# Side-chain replacements in a minibinder against a glutaredoxin domain-containing protein

The target is a glutaredoxin domain-containing protein from the 50 kb inversion clade.

Target sequence: MRKHDSPPPPPTAPAADGNPGSSAAVPEPAASVLKLVSDTAVIIIAKRGCCMCPVVQKLLQGQGVNPPLYEFDDEHEAMVAAAVSGTVVGGGAKVVEFPAVFVGGKYFGGLERVMAAHISGELVPALKQAGALWL

Starting minibinder sequence: SDHFKKIIKKFFKKQIKKLKRLHKKIEKLSSEDQGDDDKDMVEELKEIFKEQEREFLELFRMISNLN

The two are predicted to dock like this:
């Protein structure tokens, strides 16, 4: 009779303070996307494999910017949506739609909003104000 | 003029709606997983999407040149 069954394998212990947690690969899509949105003048957030994503990307590239693209997997969609919706501050009850464009750390909109802003002449000034365009 | 911009916005909203409908159909068929016939249809729909995307982007470029 054994006193001990095999315990489940122990979780990796957290690294000592002062060491980056190299074994804690990124289980934090929400934290990664929030940092990128905050740090990047213009960025696209989209589900991996979405055929609407290249449409938004090419529209913005046609304006002279090359926005980074953050892609998330299906299993993370709700987490990413919740995270970026928390950054939609200013009292707008806007539903974040993917592909989602963020300009100057703020939710700008999806394809329809980008197109409308372009037609109205608002898109280029917004990109300039965020520092995404040089001229 | 503002009236012209409203007409163009409506036109492009309709075109975006067409792309979104096609995108949703592609996603639905892809997620239902699928016999060989469904895979062939998804690839056909993706090709149609690429063609409509190209037409959409050409119109976008034409509007950009009018400004």

Every structure and outcome described here is computed rather than measured.

## 1. Lys5Arg, Ile26Asp and Asn67Lys

In the starting binder, the first baseline, Lys5 rests against target Ile119, while Ile26 and Asn67 only graze target Cys51 and His118, respectively. Replacing all three is computed to be strongly unfavorable. No reliable binding arrangement emerges, so the cause cannot be traced, and the baseline stays.

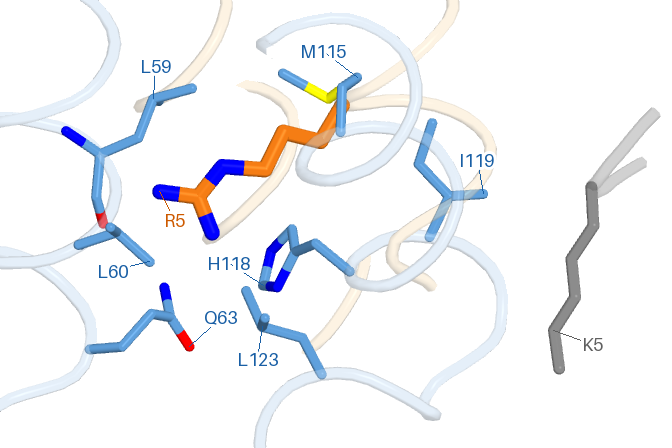
Lys5Arg, overlaid on the earlier pose near target Met115, His118 and Ile119, with the old side chain gray, the new one orange and target residues blue. The close-ups each come from a single predicted structure, whose polar contacts are dashed; the text counts only contacts that most of the models share.

## 2. Ile63Val

Ile63, in the binder's second helix, has no lasting contact with the target. The mutant ranks higher and becomes the baseline. Val63 also stays clear, although binder Ser64 now packs against target His118 and binder Phe56 leaves target Met115. The benefit is presumably indirect.

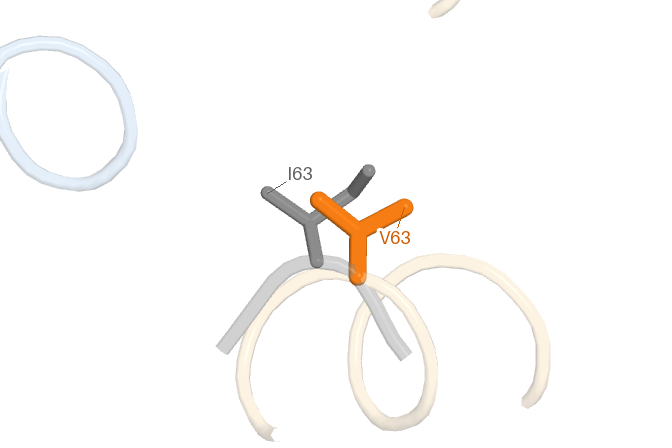
Ile63Val, with no target residue near enough to draw.

## 3. Lys9Met, Val42Ile and Phe60Ile

Binder Lys9 lies against target Ala116 and Ile119 and hydrogen-bonds to Ser120. Binder Val42 makes no steady contact, and Phe60 covers target Leu59, Met115 and His118. The modelled interaction gets much weaker, and the baseline is kept.

Met9 adds packing on target Glu112 and Met115 but loses the hydrogen bond, while Ile60 loses Met115 and gains a backbone hydrogen bond to His118. The salt bridges from binder Lys13 and Lys20 to target Glu112 and Glu97 also vanish. The added contacts may not compensate for these losses.

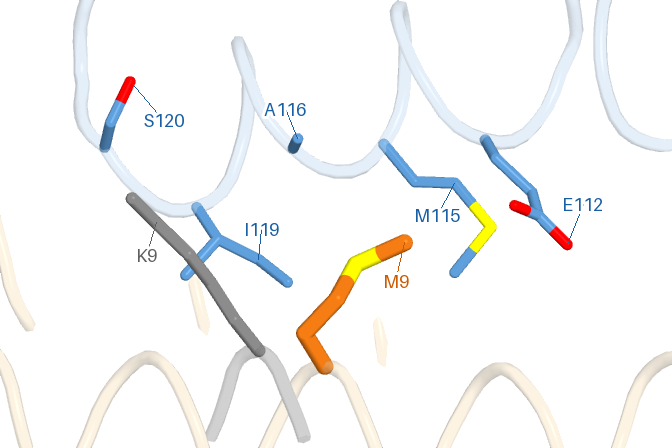
Lys9Met with target Glu112, Met115, Ala116, Ile119 and Ser120.

## 4. Lys13Arg, Ile16Thr and Phe60Ile

In the binder's first helix, Lys13 pairs with target Glu112, and Ile16 sits against target Leu111, Glu112 and Met115. Phe60 covers target Leu59, Met115 and His118. The calculation strongly disfavors this mutant, leaving the baseline unchanged.

Arg13 keeps the salt bridge and Ile60 keeps its predecessor's partners, but Thr16 merely brushes target Leu111. Lost hydrophobic packing there is a plausible cause, though this mutant cannot isolate it.

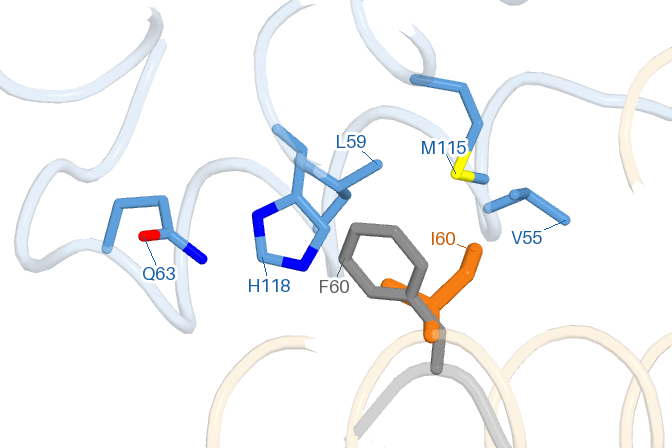
Phe60Ile with target Val55, Leu59, Gln63, Met115 and His118.

## 5. Phe60Ile

Binder Phe60, whose ring contacts target Leu59, Met115 and His118, is now replaced alone. The mutant ranks far lower and is set aside. The binder adopts a different pose, in which Ile60 has no stable target contact. In this background, the shorter, branched side chain may anchor the second helix less well.

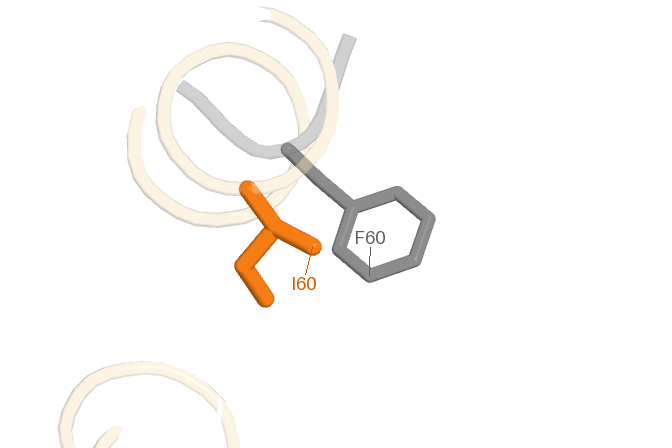
Phe60Ile, with the old binder overlaid on the new pose and no target residue within drawing range.

## 6. Ile16Thr

Binder Ile16 packs against target Leu111, Glu112 and Met115. Its replacement alone is predicted to be very harmful, so the baseline holds. Thr16 no longer reaches Met115, and binder Lys13 loses its salt bridge to target Glu112. Threonine is smaller and more polar than isoleucine, and probably suits this largely hydrophobic patch poorly.

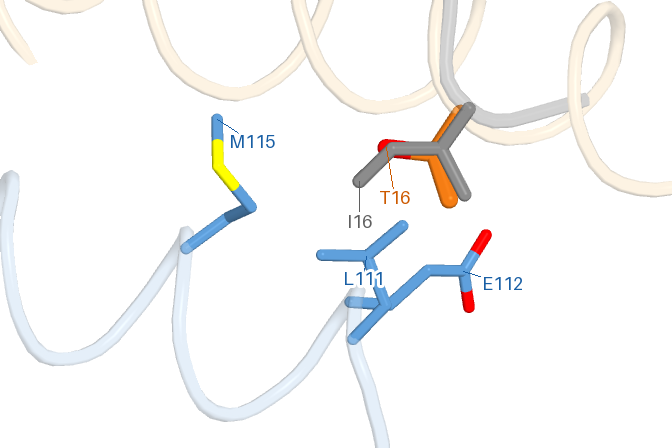
Ile16Thr with target Leu111, Glu112 and Met115.

## 7. Phe12Val

Binder Phe12, in the first helix, leans on target Met115. The replacement is predicted to be harmless, ranking about level with the baseline, and is not carried forward. Val12 touches both Met115 and Ile119 of the target, while binder Phe56 gains contact with Met115 and binder Ile16 loses it. A smaller hydrophobic residue appears sufficient here.

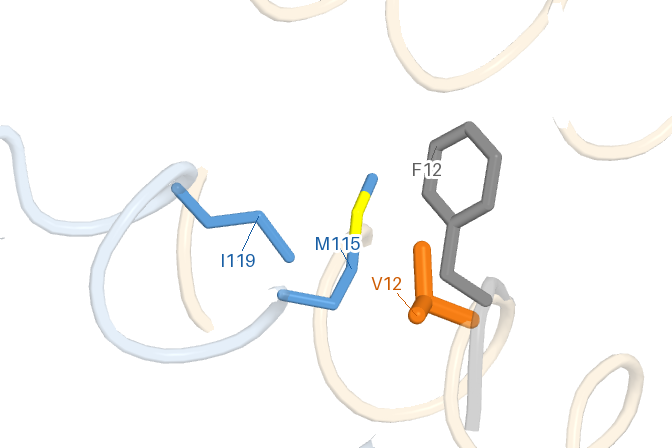
Phe12Val with target Met115 and Ile119.

## 8. Lys5Arg, Gln52Asn and Phe60Ile

Binder Lys5 packs against target Ile119, Gln52 has no persistent partner, and Phe60 contacts target Leu59, Met115 and His118. Together the replacements are computed to be favorable, and all three enter the baseline.

Arg5 hydrogen-bonds to the backbone of target Ile119, Asn52 makes no steady contact, and Ile60 retains target Leu59 and His118. Since Phe60Ile alone is strongly disfavored, its effect evidently depends on its companions. The arginine's hydrogen bond may help hold the pose, but a contribution from Asn52 cannot be excluded.

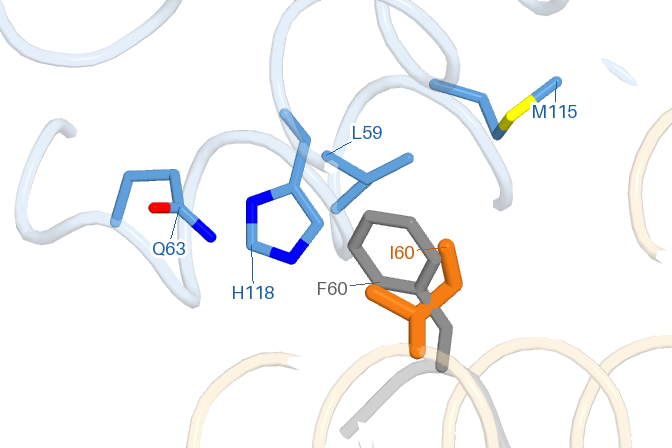
Phe60Ile with target Leu59, Gln63, Met115 and His118.

## 9. Lys13Arg, Ile16Thr and Leu19Gln

Along the binder's first helix, Lys13 pairs with target Glu112, Ile16 contacts target Leu111, Glu112 and Met115, and Leu19 meets target Met52. This mutant ranks far below the baseline and is dropped. Its placement is too uncertain to assign contacts. Making neighboring hydrophobic positions polar probably undermines this helix face, consistent with Ile16Thr alone.

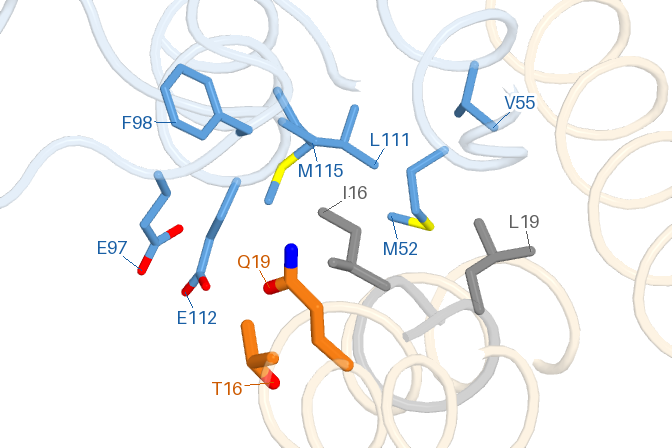
Ile16Thr and Leu19Gln, overlaid on the earlier pose near target Met52, Leu111, Glu112 and Met115.

## 10. Ile8Phe, His23Ser and Ile60Leu

Binder Ile8 touches target Ile119, His23 lies against target Cys50, Cys51 and Met52, and Ile60 meets target Leu59 and His118. The modelled interaction gets stronger, and this mutant becomes the baseline.

Phe8 keeps target Ile119, and Ser23 keeps only target Met52. Leu60 spans target Leu59, Met115, His118 and Ile119. Elsewhere, binder Ile26 packs against target Cys51, and binder Glu27 comes near the like-charged target Asp74. Leucine branches farther from the backbone than isoleucine and suits helices well, so it may fit better, although no replacement here is isolated.

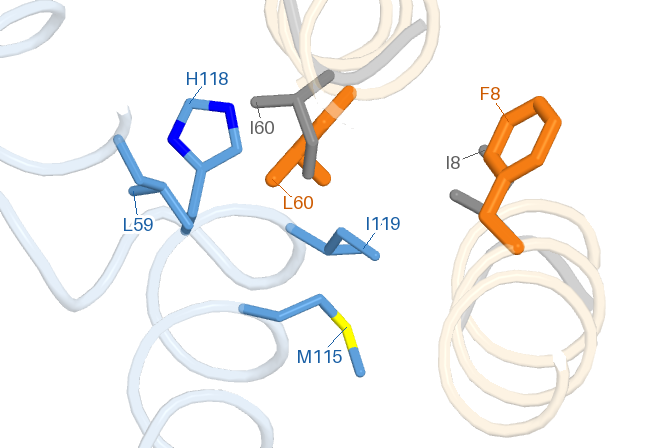
Ile60Leu and Ile8Phe with target Leu59, Met115, His118 and Ile119.

## 11. Lys9Met, Lys13Arg and Leu60Ile

Binder Lys9 contacts target Ala116, Ile119 and Ser120, Lys13 pairs with target Glu112, and Leu60 spans target Leu59, Met115, His118 and Ile119. The combination is disfavored by the calculation and is not kept.

Arg13 preserves the salt bridge. Met9 gains target Met115 but gives up Ile119 and the Ser120 hydrogen bond, while Ile60 loses target Leu59 and Ile119. Either set of losses could account for the decline.

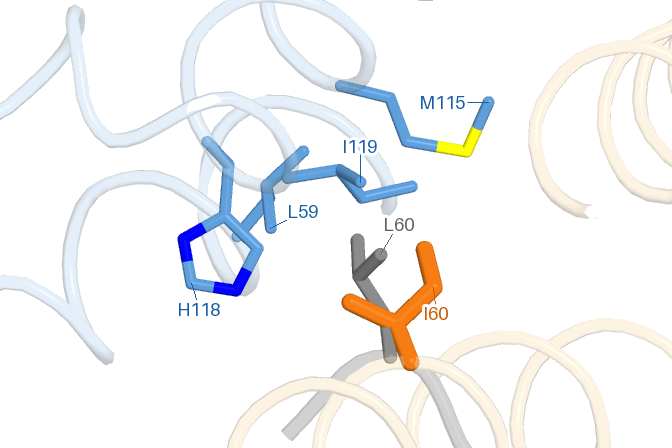
Leu60Ile with target Leu59, Met115, His118 and Ile119.

## 12. Phe56Met

Binder Phe56, in the second helix, packs against target Val55, Leu111 and Met115. The modelled interaction becomes far weaker with methionine, and the baseline stands. Met56 holds no steady contact, and binder Lys9 and Lys13 lose their polar links to target Ser120 and Glu112. A flexible chain probably cannot substitute for the rigid ring that bridges these hydrophobic residues.

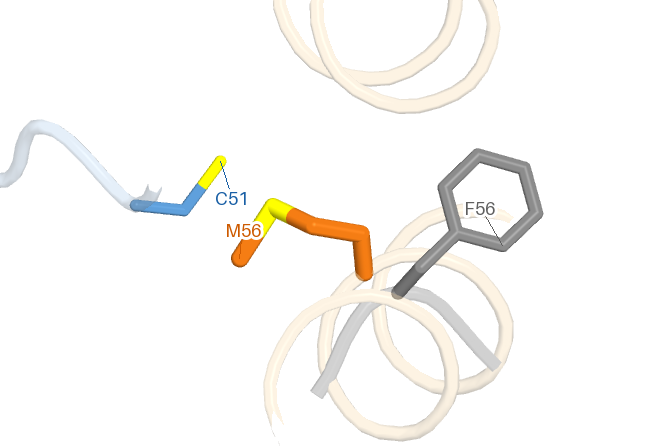
Phe56Met near target Cys51, with the old binder overlaid on the new pose.

## 13. Lys9Met, Lys20Arg and Ser23His

Binder Lys9 packs on target Ala116 and Ile119 and hydrogen-bonds to Ser120. Binder Lys20 pairs with target Glu97 and, like Ser23, touches target Met52. The mutant ranks lower, so the baseline remains.

Arg20 forms salt bridges with target Glu97 and Glu112 but leaves Met52, and His23 adds target Cys50. Met9 again lacks the Ser120 hydrogen bond. That loss may matter, but the contacts do not single out a cause.

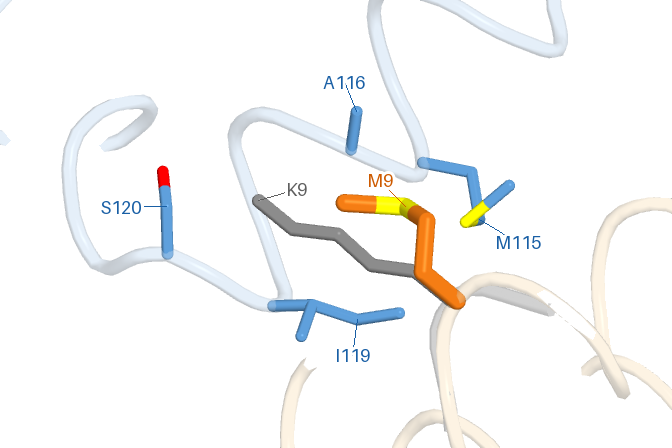
Lys9Met with target Met115, Ala116, Ile119 and Ser120.

## 14. Lys18Arg, Phe56Met and Leu60Ile

Binder Lys18 has no regular target contact. Phe56 bridges target Val55, Leu111 and Met115, and Leu60 spans target Leu59, Met115, His118 and Ile119. These replacements are computed to be highly unfavorable and are discarded.

Arg18 stays clear, Met56 retains only target Met115, and Ile60 loses target Ile119 while gaining a backbone hydrogen bond to His118. Given the result for Phe56Met alone, the missing ring is a likely contributor.

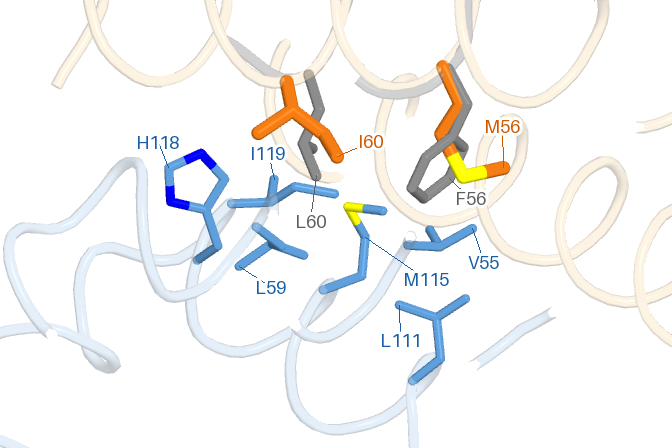
Leu60Ile and Phe56Met with target Val55, Leu59, Leu111, Met115, His118 and Ile119.

## 15. Ser23Phe, Val63Ala and Asn67Trp

Binder Ser23 touches target Met52, while Val63 and the terminal Asn67 only skim target Ile119. The calculation heavily disfavors the mutant, and the baseline is retained. No dependable pose is found. The bulky new rings might crowd the ends of the interface, but there are no contacts to confirm this.

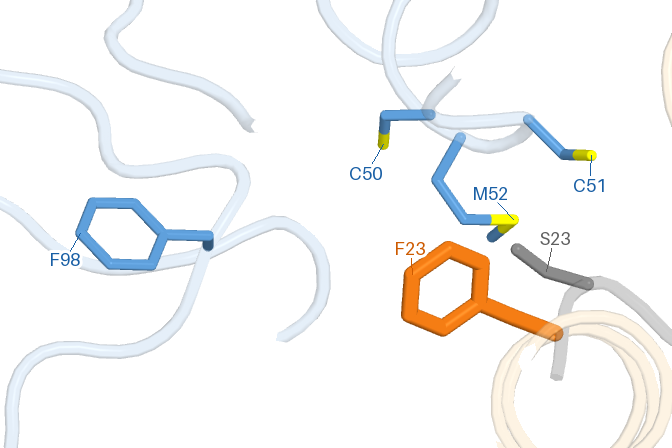
Ser23Phe with target Cys50, Cys51, Met52 and Phe98.

## 16. Leu19Ile, Lys20Ser and Phe56Trp

Binder Leu19 and Lys20 both touch target Met52, and Lys20 also pairs with target Glu97. Binder Phe56 contacts target Val55, Leu111 and Met115. The set is predicted to be very harmful and is not adopted. The binder's position is unresolved. Serine cannot form the salt bridge, and the other replacements reshape hydrophobic side chains, so several causes are possible.

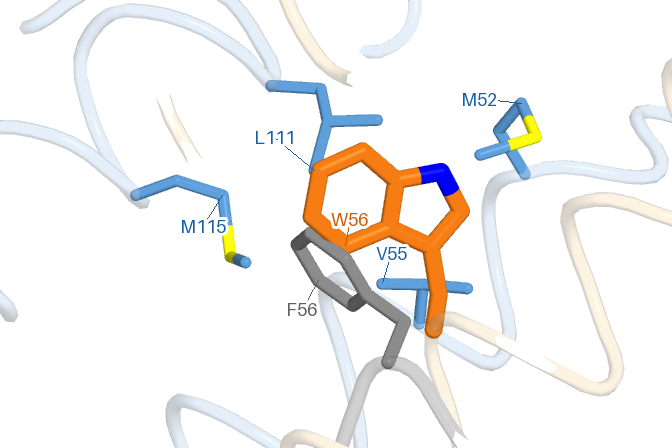
Phe56Trp with target Met52, Val55, Leu111 and Met115.

## 17. Glu53Phe

Binder Glu53, in the second helix, packs against target Val55 and forms a salt bridge with target Lys58. The mutant ranks much lower, and the baseline is unchanged.

Phe53 packs against target Pro54, Val55 and Lys58 but cannot pair with the lysine's charge. Binder Phe56, Leu57 and Leu60 also lose contact with target Leu111, Leu59 and Ile119, respectively. The ring probably costs both charge complementarity and the close seating of this helix.

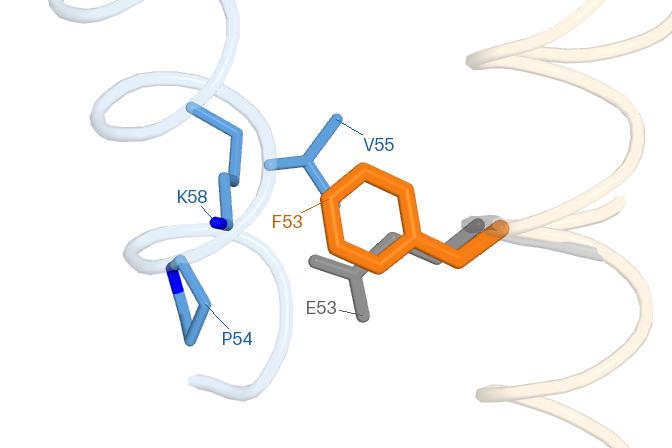
Glu53Phe with target Pro54, Val55 and Lys58.

## 18. Ile16Leu, Glu27Ala and Phe56Trp

Binder Ile16 contacts target Leu111, Glu112 and Met115. Binder Glu27 pairs with target Lys47 while lying near Asp74, and Phe56 bridges target Val55, Leu111 and Met115. The modelled interaction gets weaker, so the baseline is kept.

Leu16 loses target Met115, whereas Trp56 keeps the ring's contacts and adds target Leu59. Ala27 removes the possible repulsion with Asp74, but also the salt bridge. The lost packing and charge pairing may outweigh the gains.

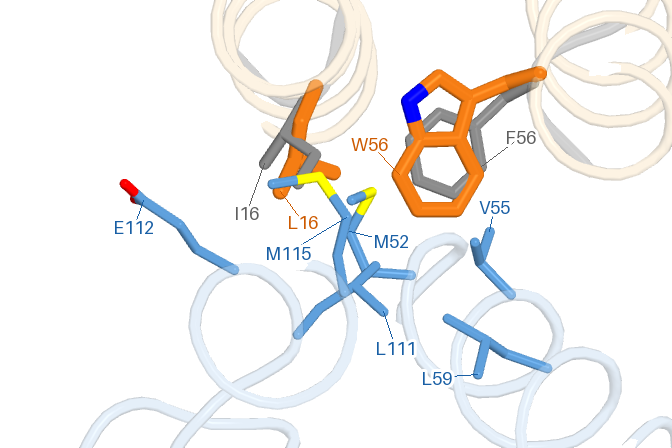
Phe56Trp and Ile16Leu with target Met52, Val55, Leu59, Leu111, Glu112 and Met115.

## The final design and what the predictions favor

The best design is mutant 10, which ranks far above the start and has a confidently predicted interface. It carries Lys5Arg, Ile8Phe, His23Ser, Gln52Asn, Phe60Leu and Ile63Val.

Final sequence: SDHFRKIFKKFFKKQIKKLKRLSKKIEKLSSEDQGDDDKDMVEELKEIFKENEREFLELLRMVSNLN

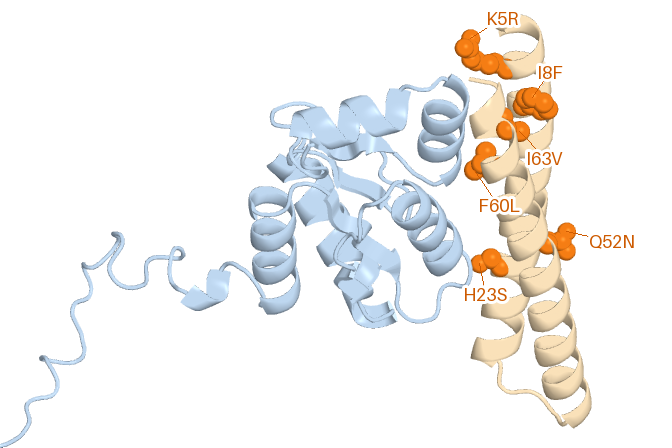
The final complex, with the target pale blue, the binder pale orange and side chains that differ from the start as orange spheres.

The predictions favor a hydrophobic binder face over target Val55, Leu59, Leu111, Met115 and Ile119. Single replacements support isoleucine over threonine at binder position 16, and phenylalanine over methionine at 56. Position 60 holds leucine in the best design, while isoleucine there depends on context. Position 12 accepts phenylalanine or valine. Binder Leu19 and Phe49 extend the packing to target Met52, though neither is tested alone.

Around this core, the favored design matches the target's charges. The clearest case is binder Glu53 opposite target Lys58. Binder Lys13, Lys20 and Glu27 pair with target Glu112, Glu97 and Lys47, and binder Lys9 hydrogen-bonds to target Ser120. Support for these, and for Arg5, Phe8 and Ser23, comes only from combined replacements.

The calculations argue against making the core polar, trading the ring at position 56 for a flexible chain, or exchanging the salt bridge at 53 for hydrophobic bulk.